Substitutions in an antibody Fv modelled against ribosomal protein bS6

The target is bS6, a protein of the small ribosomal subunit, here from Eubacteriales.

Target sequence: MANQYQLITVLNPANGEEAVNSLIESIKSKIESGATIDALDNLGTKHLAYEINDQREGLYLKVVYTADSEFPKEIERVLNITDGVLRYLTVRVSE

The starting Fv: VH: QVQLVQSGAEVKKPGSSVKVSCKASGGSFSKSSNGWVRQAPGQGLEWMGVIYPFLGLIDYPQRFQGRVTITADESTATAYMELRSLRSDDTAVYYCARGNDFLLSFLASAYWGQGTLVTVSS VL: DIQMTQSPSSLSASVGDRVTITCRASDMIGKGLNWYQHKPGEAPKLLIYSASNLHTGVPSRFSGSGSGTDFTLTINNLQPEDFATYYCQQANFGPFSFGGGTKVEIK

Predicted starting complex, target first:
Amino acid sequence: MANQYQLITVLNPANGEEAVNSLIESIKSKIESGATIDALDNLGTKHLAYEINDQREGLYLKVVYTADSEFPKEIERVLNITDGVLRYLTVRVSE
Amino acid sequence: QVQLVQSGAEVKKPGSSVKVSCKASGGSFSKSSNGWVRQAPGQGLEWMGVIYPFLGLIDYPQRFQGRVTITADESTATAYMELRSLRSDDTAVYYCARGNDFLLSFLASAYWGQGTLVTVSS
Amino acid sequence: DIQMTQSPSSLSASVGDRVTITCRASDMIGKGLNWYQHKPGEAPKLLIYSASNLHTGVPSRFSGSGSGTDFTLTINNLQPEDFATYYCQQANFGPFSFGGGTKVEIK
């Protein structure tokens, strides 16, 4: 059964614009491998309320996607091992 | 159900500071935004800033940068907004607001506190 | 900072009317726009999020549309409880500013 999910990722901007855009495309490709992307919004670089992995800034990326209920765990596993991902949160979109 | 209870009304002198608290019950405190909005008499709503504890987000409008500090204490599920260098035009009702856990919009504020009147007078 | 221009600043209407309120962003915000209702002595109430999605418990006579920079809130069959001030808020890019408000008054 397919559900819609919202994923917020906080990405490390420290390696510059080209590197973070490459990371965004990598994440997009990984999600597209098992999901339909309904929206992808780059919310920009923002100050962090606290340091995460020695970073005081993070780039916030919002992805809304539709996938089978097993896929969010799979994409989160991939995100856990993806360099440059500081934090992420997946929320199922309520009916 | 999410409930937000704010600290009580305050009367302050110009040049001082005020710190308003917002205690949340229900839902996930750290995995929700906590935003602050005020309304001065005869004026519209004015956004003052936001914190999203789990995601590390903190953001303020330019006009409040340097005067406002928003913090969160996850152990007590309480957010705080401190406004410094108070002026008489800071007299307003201050609201805390919180997003729904399942929002498509990152910062839509579904839950609101009761408001805290801060009066700044000499 | 993105500025939100809301119009009209006020309007007079009768019960049963259809009213339309507009909101314009100074830069592209996609669908990152929320609408709130605010009555004196009460906290604001979320009506619509992400431009067009009706929040739980909000009557279907409220609707939102738009994308990019131009957005509309429509109230069909205006009811006595709908006389209030309405605000848009952009929610995709900080700061997450409100429009100036539209006061809907009894004619």

Residues are numbered sequentially along each chain, not by an antibody scheme. Binder residues carry a VH or VL label, and unlabelled ones belong to the target.

The site is mostly strand, with hydrophobic Ile8, Val10, Leu43 and Leu89 among Gln6, Asp41, Lys46, Tyr60, Lys62 and Arg87. It also takes in a loop from Leu48 to Ile52 and the tail from Val93 to Glu95. All structures and binding outcomes here are computer predictions, with nothing measured. Each step makes one substitution in the working design, meaning the best so far.

Step 1. We begin with proline in place of VH Leu57, a CDR-H2 residue that lies against Lys46 and Tyr60 and hydrogen-bonds to Tyr60 through its backbone. Introducing it sharply lowers the predicted affinity. The model finds no reliable bound arrangement, so there are no new contacts to read. Proline removes leucine's reach and constrains the backbone, and either could plausibly unseat the loop.

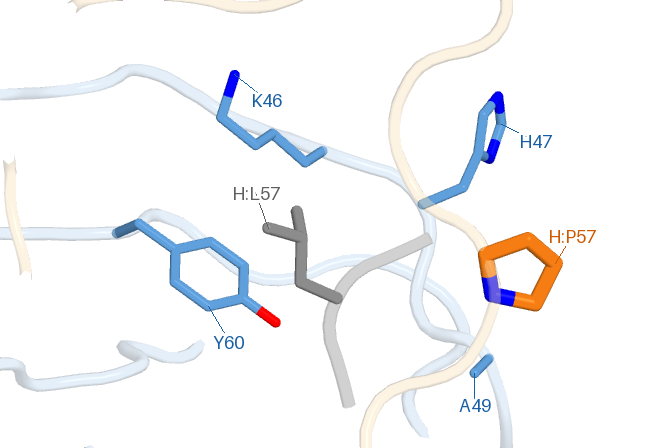
Proline (orange) in place of VH Leu57 (gray), laid onto the earlier design's pose, with target Lys46, His47, Ala49 and Tyr60 in blue. Here and below, any dashes link polar atoms that lie close in one sampled model; the text counts only contacts that most of the models share.

Step 2. Next is valine in place of VH Ile58, which rests on Leu48 and Ala49. This is expected to lower binding greatly. Valine, shorter by one carbon, reaches only Ala49. The fit against this loop may depend on isoleucine's exact shape, though the missing Leu48 contact need not be the cause.

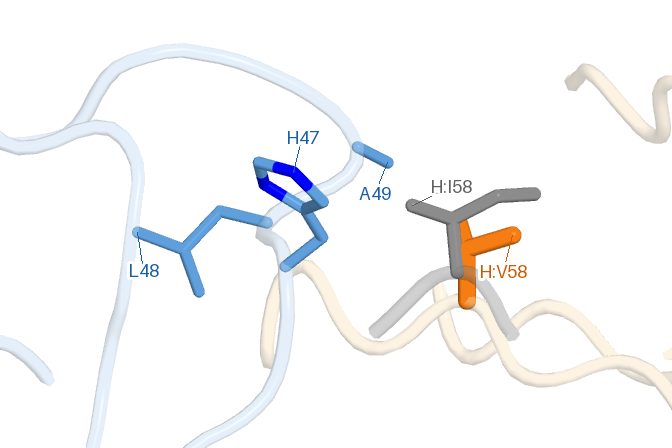
Valine in place of VH Ile58, beside His47, Leu48 and Ala49.

Step 3. Consider isoleucine in place of VL Asn92, in CDR-L3, where the asparagine only grazes Asp41, Leu43 and Lys62. Relative to the working design, the computed affinity is lowered. Isoleucine makes firmer contact with Asp41 and Leu43, but a hydrocarbon is probably a poor neighbour for the charged aspartate and lysine.

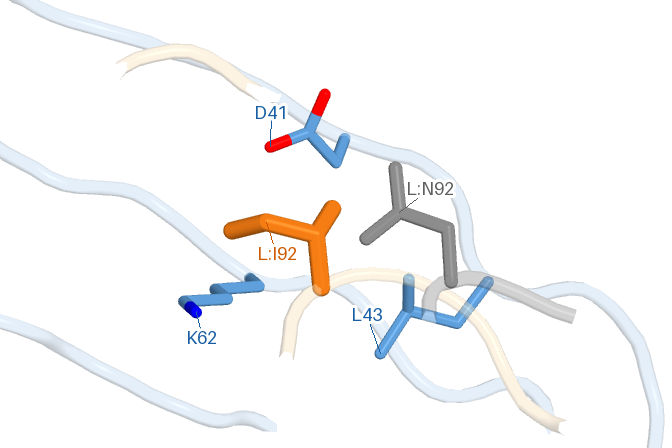
Isoleucine in place of VL Asn92, with Asp41, Leu43 and Lys62.

Step 4. Now take serine in place of VL Asn92, at the same light contact with Asp41, Leu43 and Lys62. This variant's modelled binding is weaker than the working design's. Serine just brushes Leu43 and falls short of the charged pair. Taken with isoleucine, this suggests the position needs both the polarity and the length of asparagine.

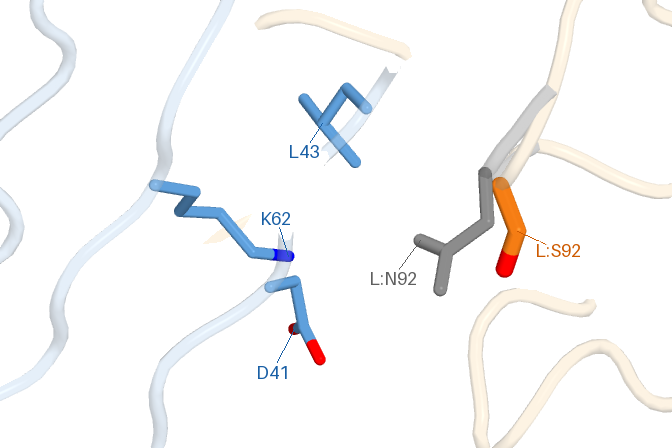
Serine in place of VL Asn92, with Asp41, Leu43 and Lys62.

Step 5. We try glycine in place of VL Lys31, a CDR-L1 residue with no persistent target contact. It makes the Fv a better predicted binder, and the variant becomes the working design. Glycine makes no lasting contact either, but VL Asn92 gains a hydrogen bond to Lys62, while VH Lys31 leaves Leu89. The effect looks indirect: removing a positive charge or loosening the loop may help the light chain settle near Lys62.

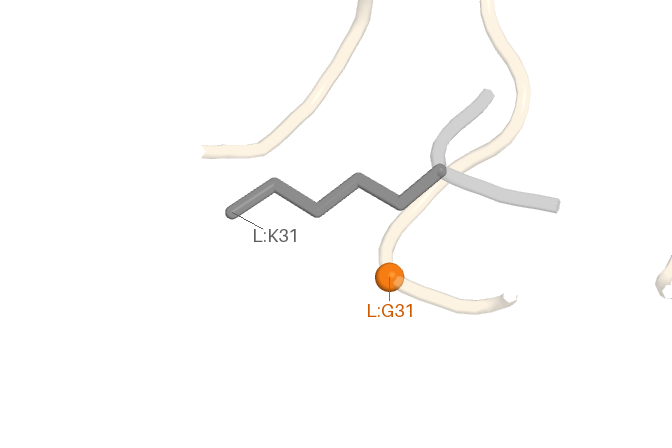
Glycine in place of VL Lys31, with no target residue close enough to draw.

Step 6. Next door comes serine in place of VL Gly32, which also has no regular contact with the target. Introducing it keeps the predicted affinity about the same. The serine hydrogen-bonds to Lys62, but VL Asn92 gives up its own bond to that lysine. One partner apparently replaces another for no net gain, and the glycine stays.

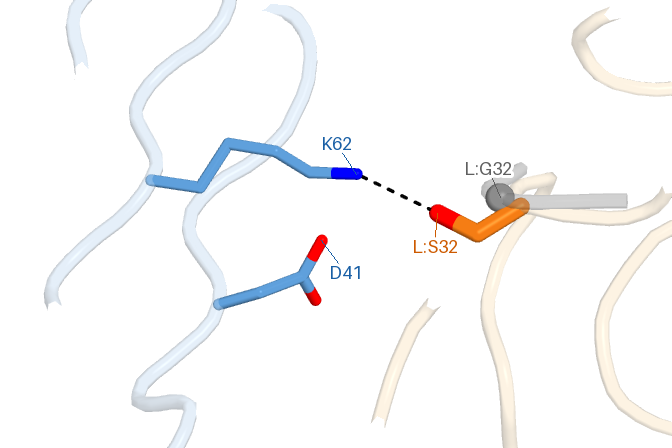
Serine in place of VL Gly32, near Asp41 and Lys62.

Step 7. In CDR-H3 we put methionine in place of VH Phe106, whose ring sits on Ile8 while its backbone hydrogen-bonds to Gln6. This is expected to lower binding. Methionine loses both interactions and merely skims Leu43. Elsewhere, VH Ile51 meets Ala49 and VH Phe54 loses its backbone bond to Arg87. A broad, rigid ring probably covers this part of the sheet better than a flexible chain can.

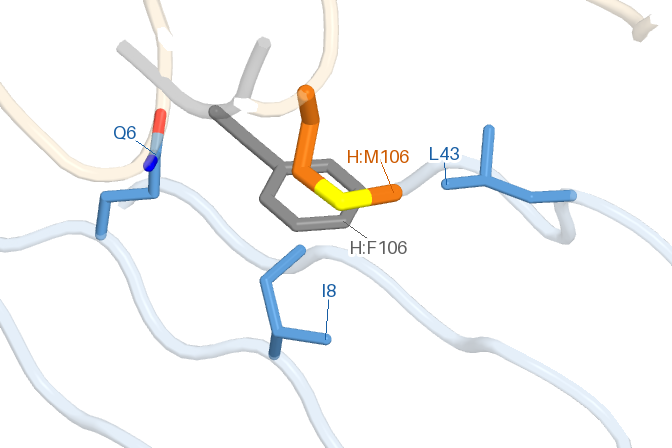
Methionine in place of VH Phe106, with Gln6, Ile8 and Leu43.

Step 8. Consider valine in place of VH Ile58 again, now in a design where the isoleucine rests only on Ala49. The computed affinity is greatly lowered. Valine keeps the Ala49 contact, and VH Tyr52 comes away from Leu89. With no Leu48 contact to lose this time, the local contacts do not explain the penalty. Isoleucine may help hold CDR-H2 in shape.

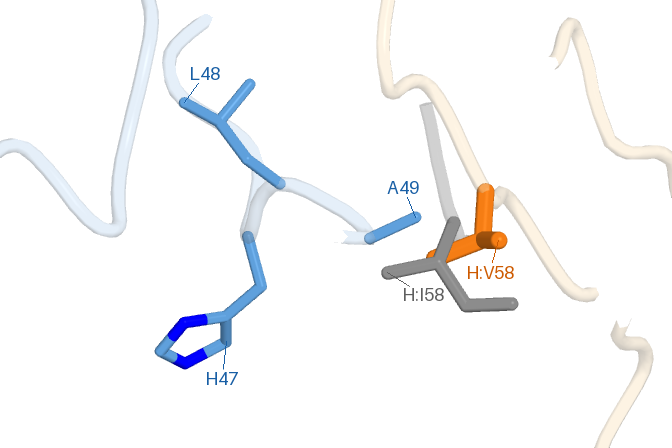
Valine in place of VH Ile58, shown with His47, Leu48 and Ala49.

Step 9. Here we have aspartate in place of VH Leu57, the leucine that lies on Lys46 and Tyr60 with a backbone bond to the tyrosine. Its modelled binding is far weaker than the working design's. As with proline, no dependable pose emerges. A carboxylate might seem a natural partner for Lys46, but both results suggest that what counts is leucine's nonpolar packing, presumably on the lysine's aliphatic stem and the tyrosine ring.

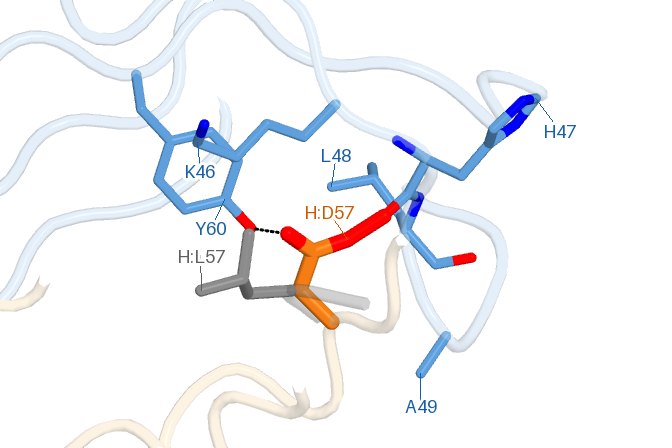
Aspartate in place of VH Leu57, with Lys46, His47, Leu48, Ala49 and Tyr60.

Step 10. We try alanine in place of VH Gly56, which pairs with Ala49 through a backbone-to-backbone hydrogen bond. The Fv is predicted to bind better than the working design, so the alanine is carried forward. It preserves the Ala49 bond, nestles against Leu48, Tyr50 and Ile52, and adds a backbone bond to Tyr60. The methyl group seems to fill a small hydrophobic hollow that glycine leaves empty.

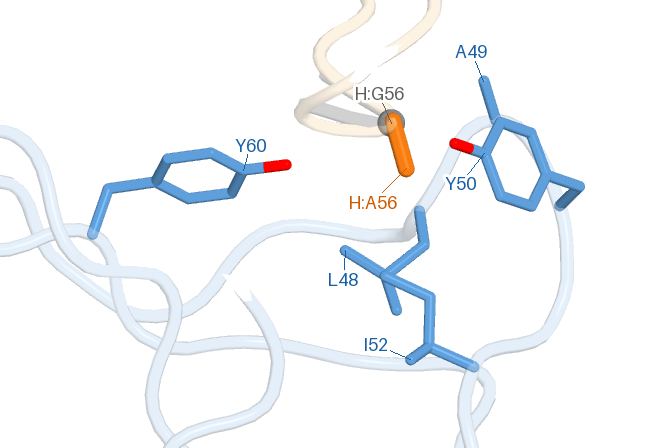
Alanine in place of VH Gly56, among Leu48, Ala49, Tyr50, Ile52 and Tyr60.

Step 11. Next is methionine in place of VH Ala56, which now touches Leu48, Tyr50 and Ile52 and bonds through its backbone to Ala49 and Tyr60. Introducing it lowers the predicted affinity. Methionine keeps all of these and extends to Arg87, while VH Phe106 and VL Asn92 pick up Leu43. However, VH Phe54 loses its backbone bond to Tyr50. The hollow probably suits a methyl group, with a longer chain displacing its neighbours.

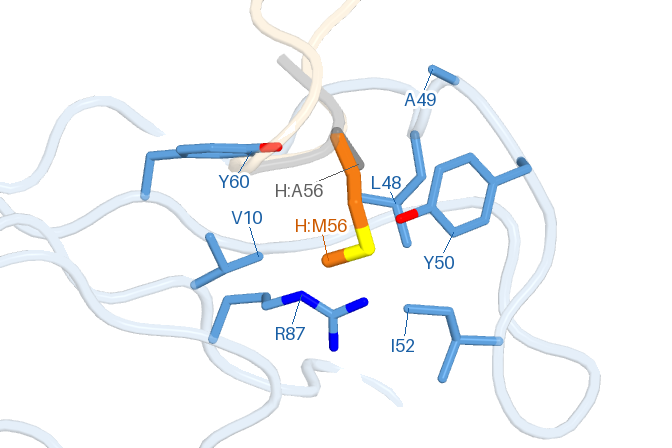
Methionine in place of VH Ala56, with Leu48, Tyr50, Ile52 and Arg87.

Step 12. Back in CDR-H3 we put aspartate in place of VH Leu104, which contacts Gln6 and Val93 and makes a backbone bond to Gln6. This is expected to leave binding essentially intact. Aspartate retains Val93 and trades the Gln6 interactions for a hydrogen bond to the backbone of Ser94. So different a residue doing as well suggests that leucine's packing contributes little. The working design is unchanged.

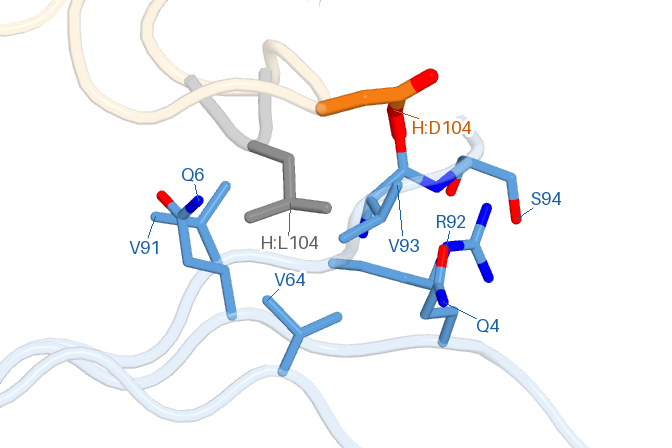
Aspartate in place of VH Leu104, with Gln6, Val93 and Ser94.

Step 13. Consider glutamate in place of VH Phe102, which at this stage only grazes Val91 and Arg92. The computed affinity is neither appreciably raised nor lowered. Glutamate is just as loosely engaged and forms no salt bridge with Arg92. The position is probably too peripheral for its chemistry to matter much, and phenylalanine remains.

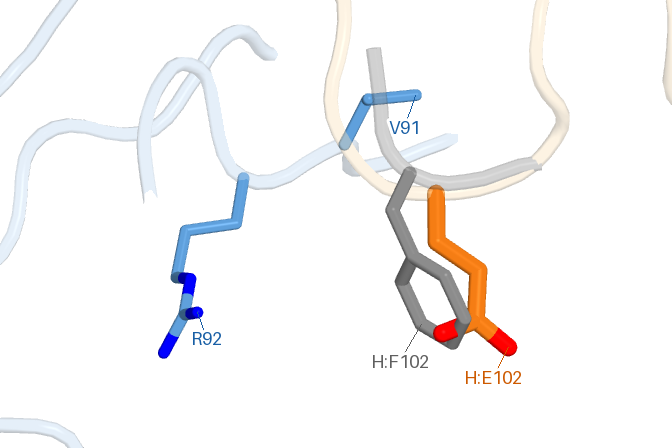
Glutamate in place of VH Phe102, near Val91 and Arg92.

Step 14. Now take phenylalanine in place of VH Leu55, which sits on Ile8, Val10 and Leu89 with its backbone bonded to Tyr60. This variant's modelled binding is much weaker than the working design's. The ring keeps those contacts and adds packing with Tyr60 and Tyr88, but VH Tyr52 loses Leu89 and VH Ala56 loses its bond to Tyr60. The ring is likely too bulky, shifting the loop even as it touches more of the target.

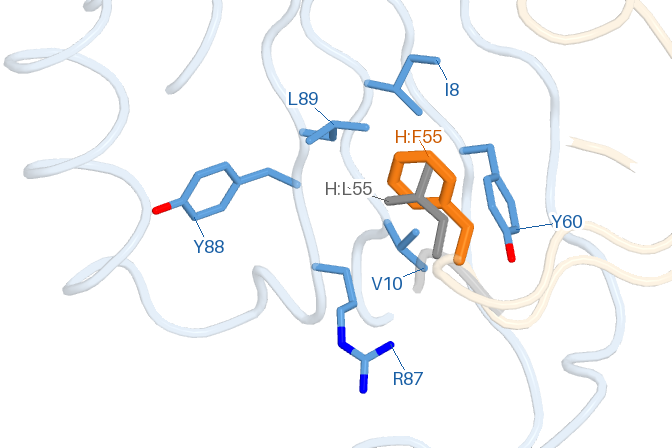
Phenylalanine in place of VH Leu55, with Ile8, Val10, Tyr60, Tyr88 and Leu89.

Step 15. We try glycine in place of VH Leu104, again with Gln6 and Val93 as the leucine's partners. The substitution makes the Fv a better predicted binder and joins the working design. Glycine gives up the packing but keeps the backbone bond to Gln6, and VH Phe106 gains its own backbone bond to Gln6 and a contact with Leu43. As aspartate suggested, the leucine seems dispensable, and having no side chain may let CDR-H3 lie more comfortably on the sheet.

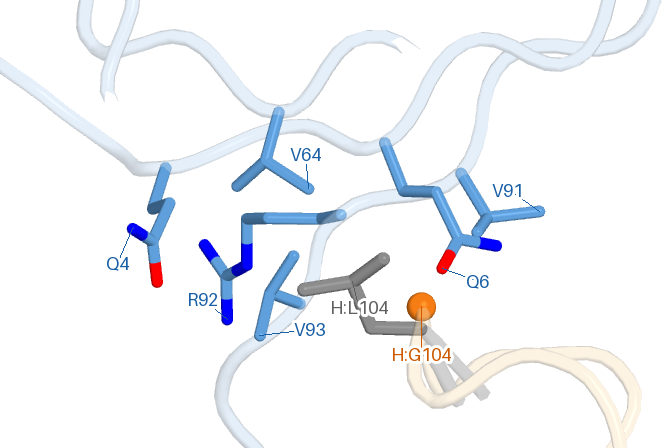
Glycine in place of VH Leu104, with Gln6, Val64 and Val93.

Step 16. Next comes valine in place of VH Tyr52, which leans on Leu89. Introducing it keeps the predicted affinity roughly level, and tyrosine is retained. Valine has no sustained target contact, but VH Leu55 takes up Leu89 and VL Tyr49 meets Ser94, while VH Phe106 loses its Gln6 bond and Leu43 contact. These shifts appear to cancel.

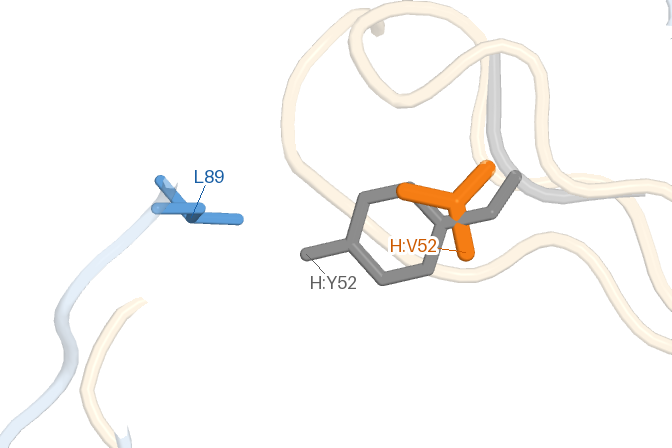
Valine in place of VH Tyr52, next to Leu89.

Step 17. We put tyrosine in place of VH Leu55, currently on Ile8 and Val10 with its backbone bond to Tyr60. This is expected to lower binding severely. Tyrosine keeps those interactions, packs against Tyr60 and hydrogen-bonds to the backbone of Ile8, and VH Phe54 reaches Tyr88. Yet the losses seen with phenylalanine recur: VH Tyr52 leaves Leu89, and VH Ala56 no longer bonds to Tyr60. That points to ring size as the problem, which an added hydrogen bond does not offset.

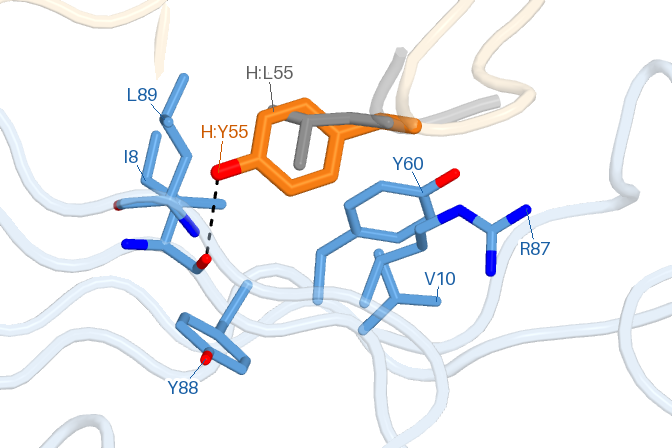
Tyrosine in place of VH Leu55, with Ile8, Val10, Tyr60 and Tyr88.

Step 18. Consider leucine in place of VH Pro53, whose backbone hydrogen-bonds to Tyr50. The computed affinity is about level with the working design's. Leucine makes the same bond and nothing more, so the main chain appears to do the work here. Proline stays.

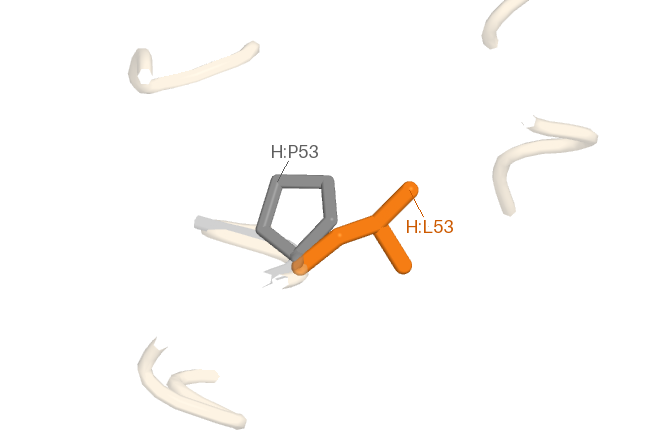
Leucine in place of VH Pro53, with no target residue near enough to draw.

The best design overall carries glycine in place of VL Lys31, alanine in place of VH Gly56 and glycine in place of VH Leu104. It is predicted to bind far better than the starting Fv, and its interface is modelled with confidence.

Final sequence: VH: QVQLVQSGAEVKKPGSSVKVSCKASGGSFSKSSNGWVRQAPGQGLEWMGVIYPFLALIDYPQRFQGRVTITADESTATAYMELRSLRSDDTAVYYCARGNDFLGSFLASAYWGQGTLVTVSS VL: DIQMTQSPSSLSASVGDRVTITCRASDMIGGGLNWYQHKPGEAPKLLIYSASNLHTGVPSRFSGSGSGTDFTLTINNLQPEDFATYYCQQANFGPFSFGGGTKVEIK

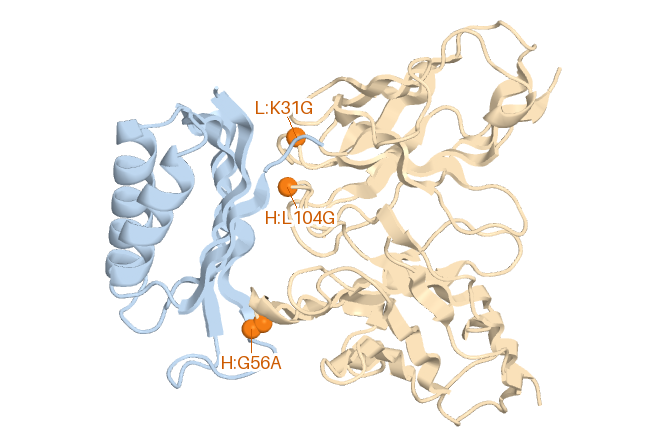
The whole final complex, with the target in pale blue, the binder in pale orange and the side chains that differ from the start as orange spheres.

The predictions favor a closely fitted CDR-H2 above all, with its backbone bonded to Ala49, Tyr50, Tyr60 and Arg87. Its side chains should be aliphatic and of the right size: VH Leu55 on Ile8 and Val10, VH Ala56 in the hollow by Leu48, Tyr50 and Ile52, VH Leu57 across Lys46 and Tyr60, and VH Ile58 at Ala49. In CDR-H3 they favor the aromatic VH Phe106 over Ile8 and Leu43, and VH Gly104 with its backbone bonded to Gln6. In the light chain they favor the amide of VL Asn92 at Asp41 and Lys62, and glycine over lysine at VL position 31.

The final model also has VH Phe54 on Arg87 and Leu89, VH Asp59 in a salt bridge with Lys46, and VL His55 and VL Thr56 hydrogen-bonded to Glu95, though no step tests these positions. VH Tyr52, VH Pro53, VH Phe102 and VL Gly32 each tolerate the one replacement tried.

The models disfavor aromatic rings at VH position 55, a long chain at VH 56, proline or aspartate at VH 57, a shorter branch at VH 58, methionine at VH 106, and hydrophobic or shorter residues at VL 92. On this surface, added contacts are a poor guide, and the predictions favor side chains that fit without disturbing the backbone hydrogen bonds around them.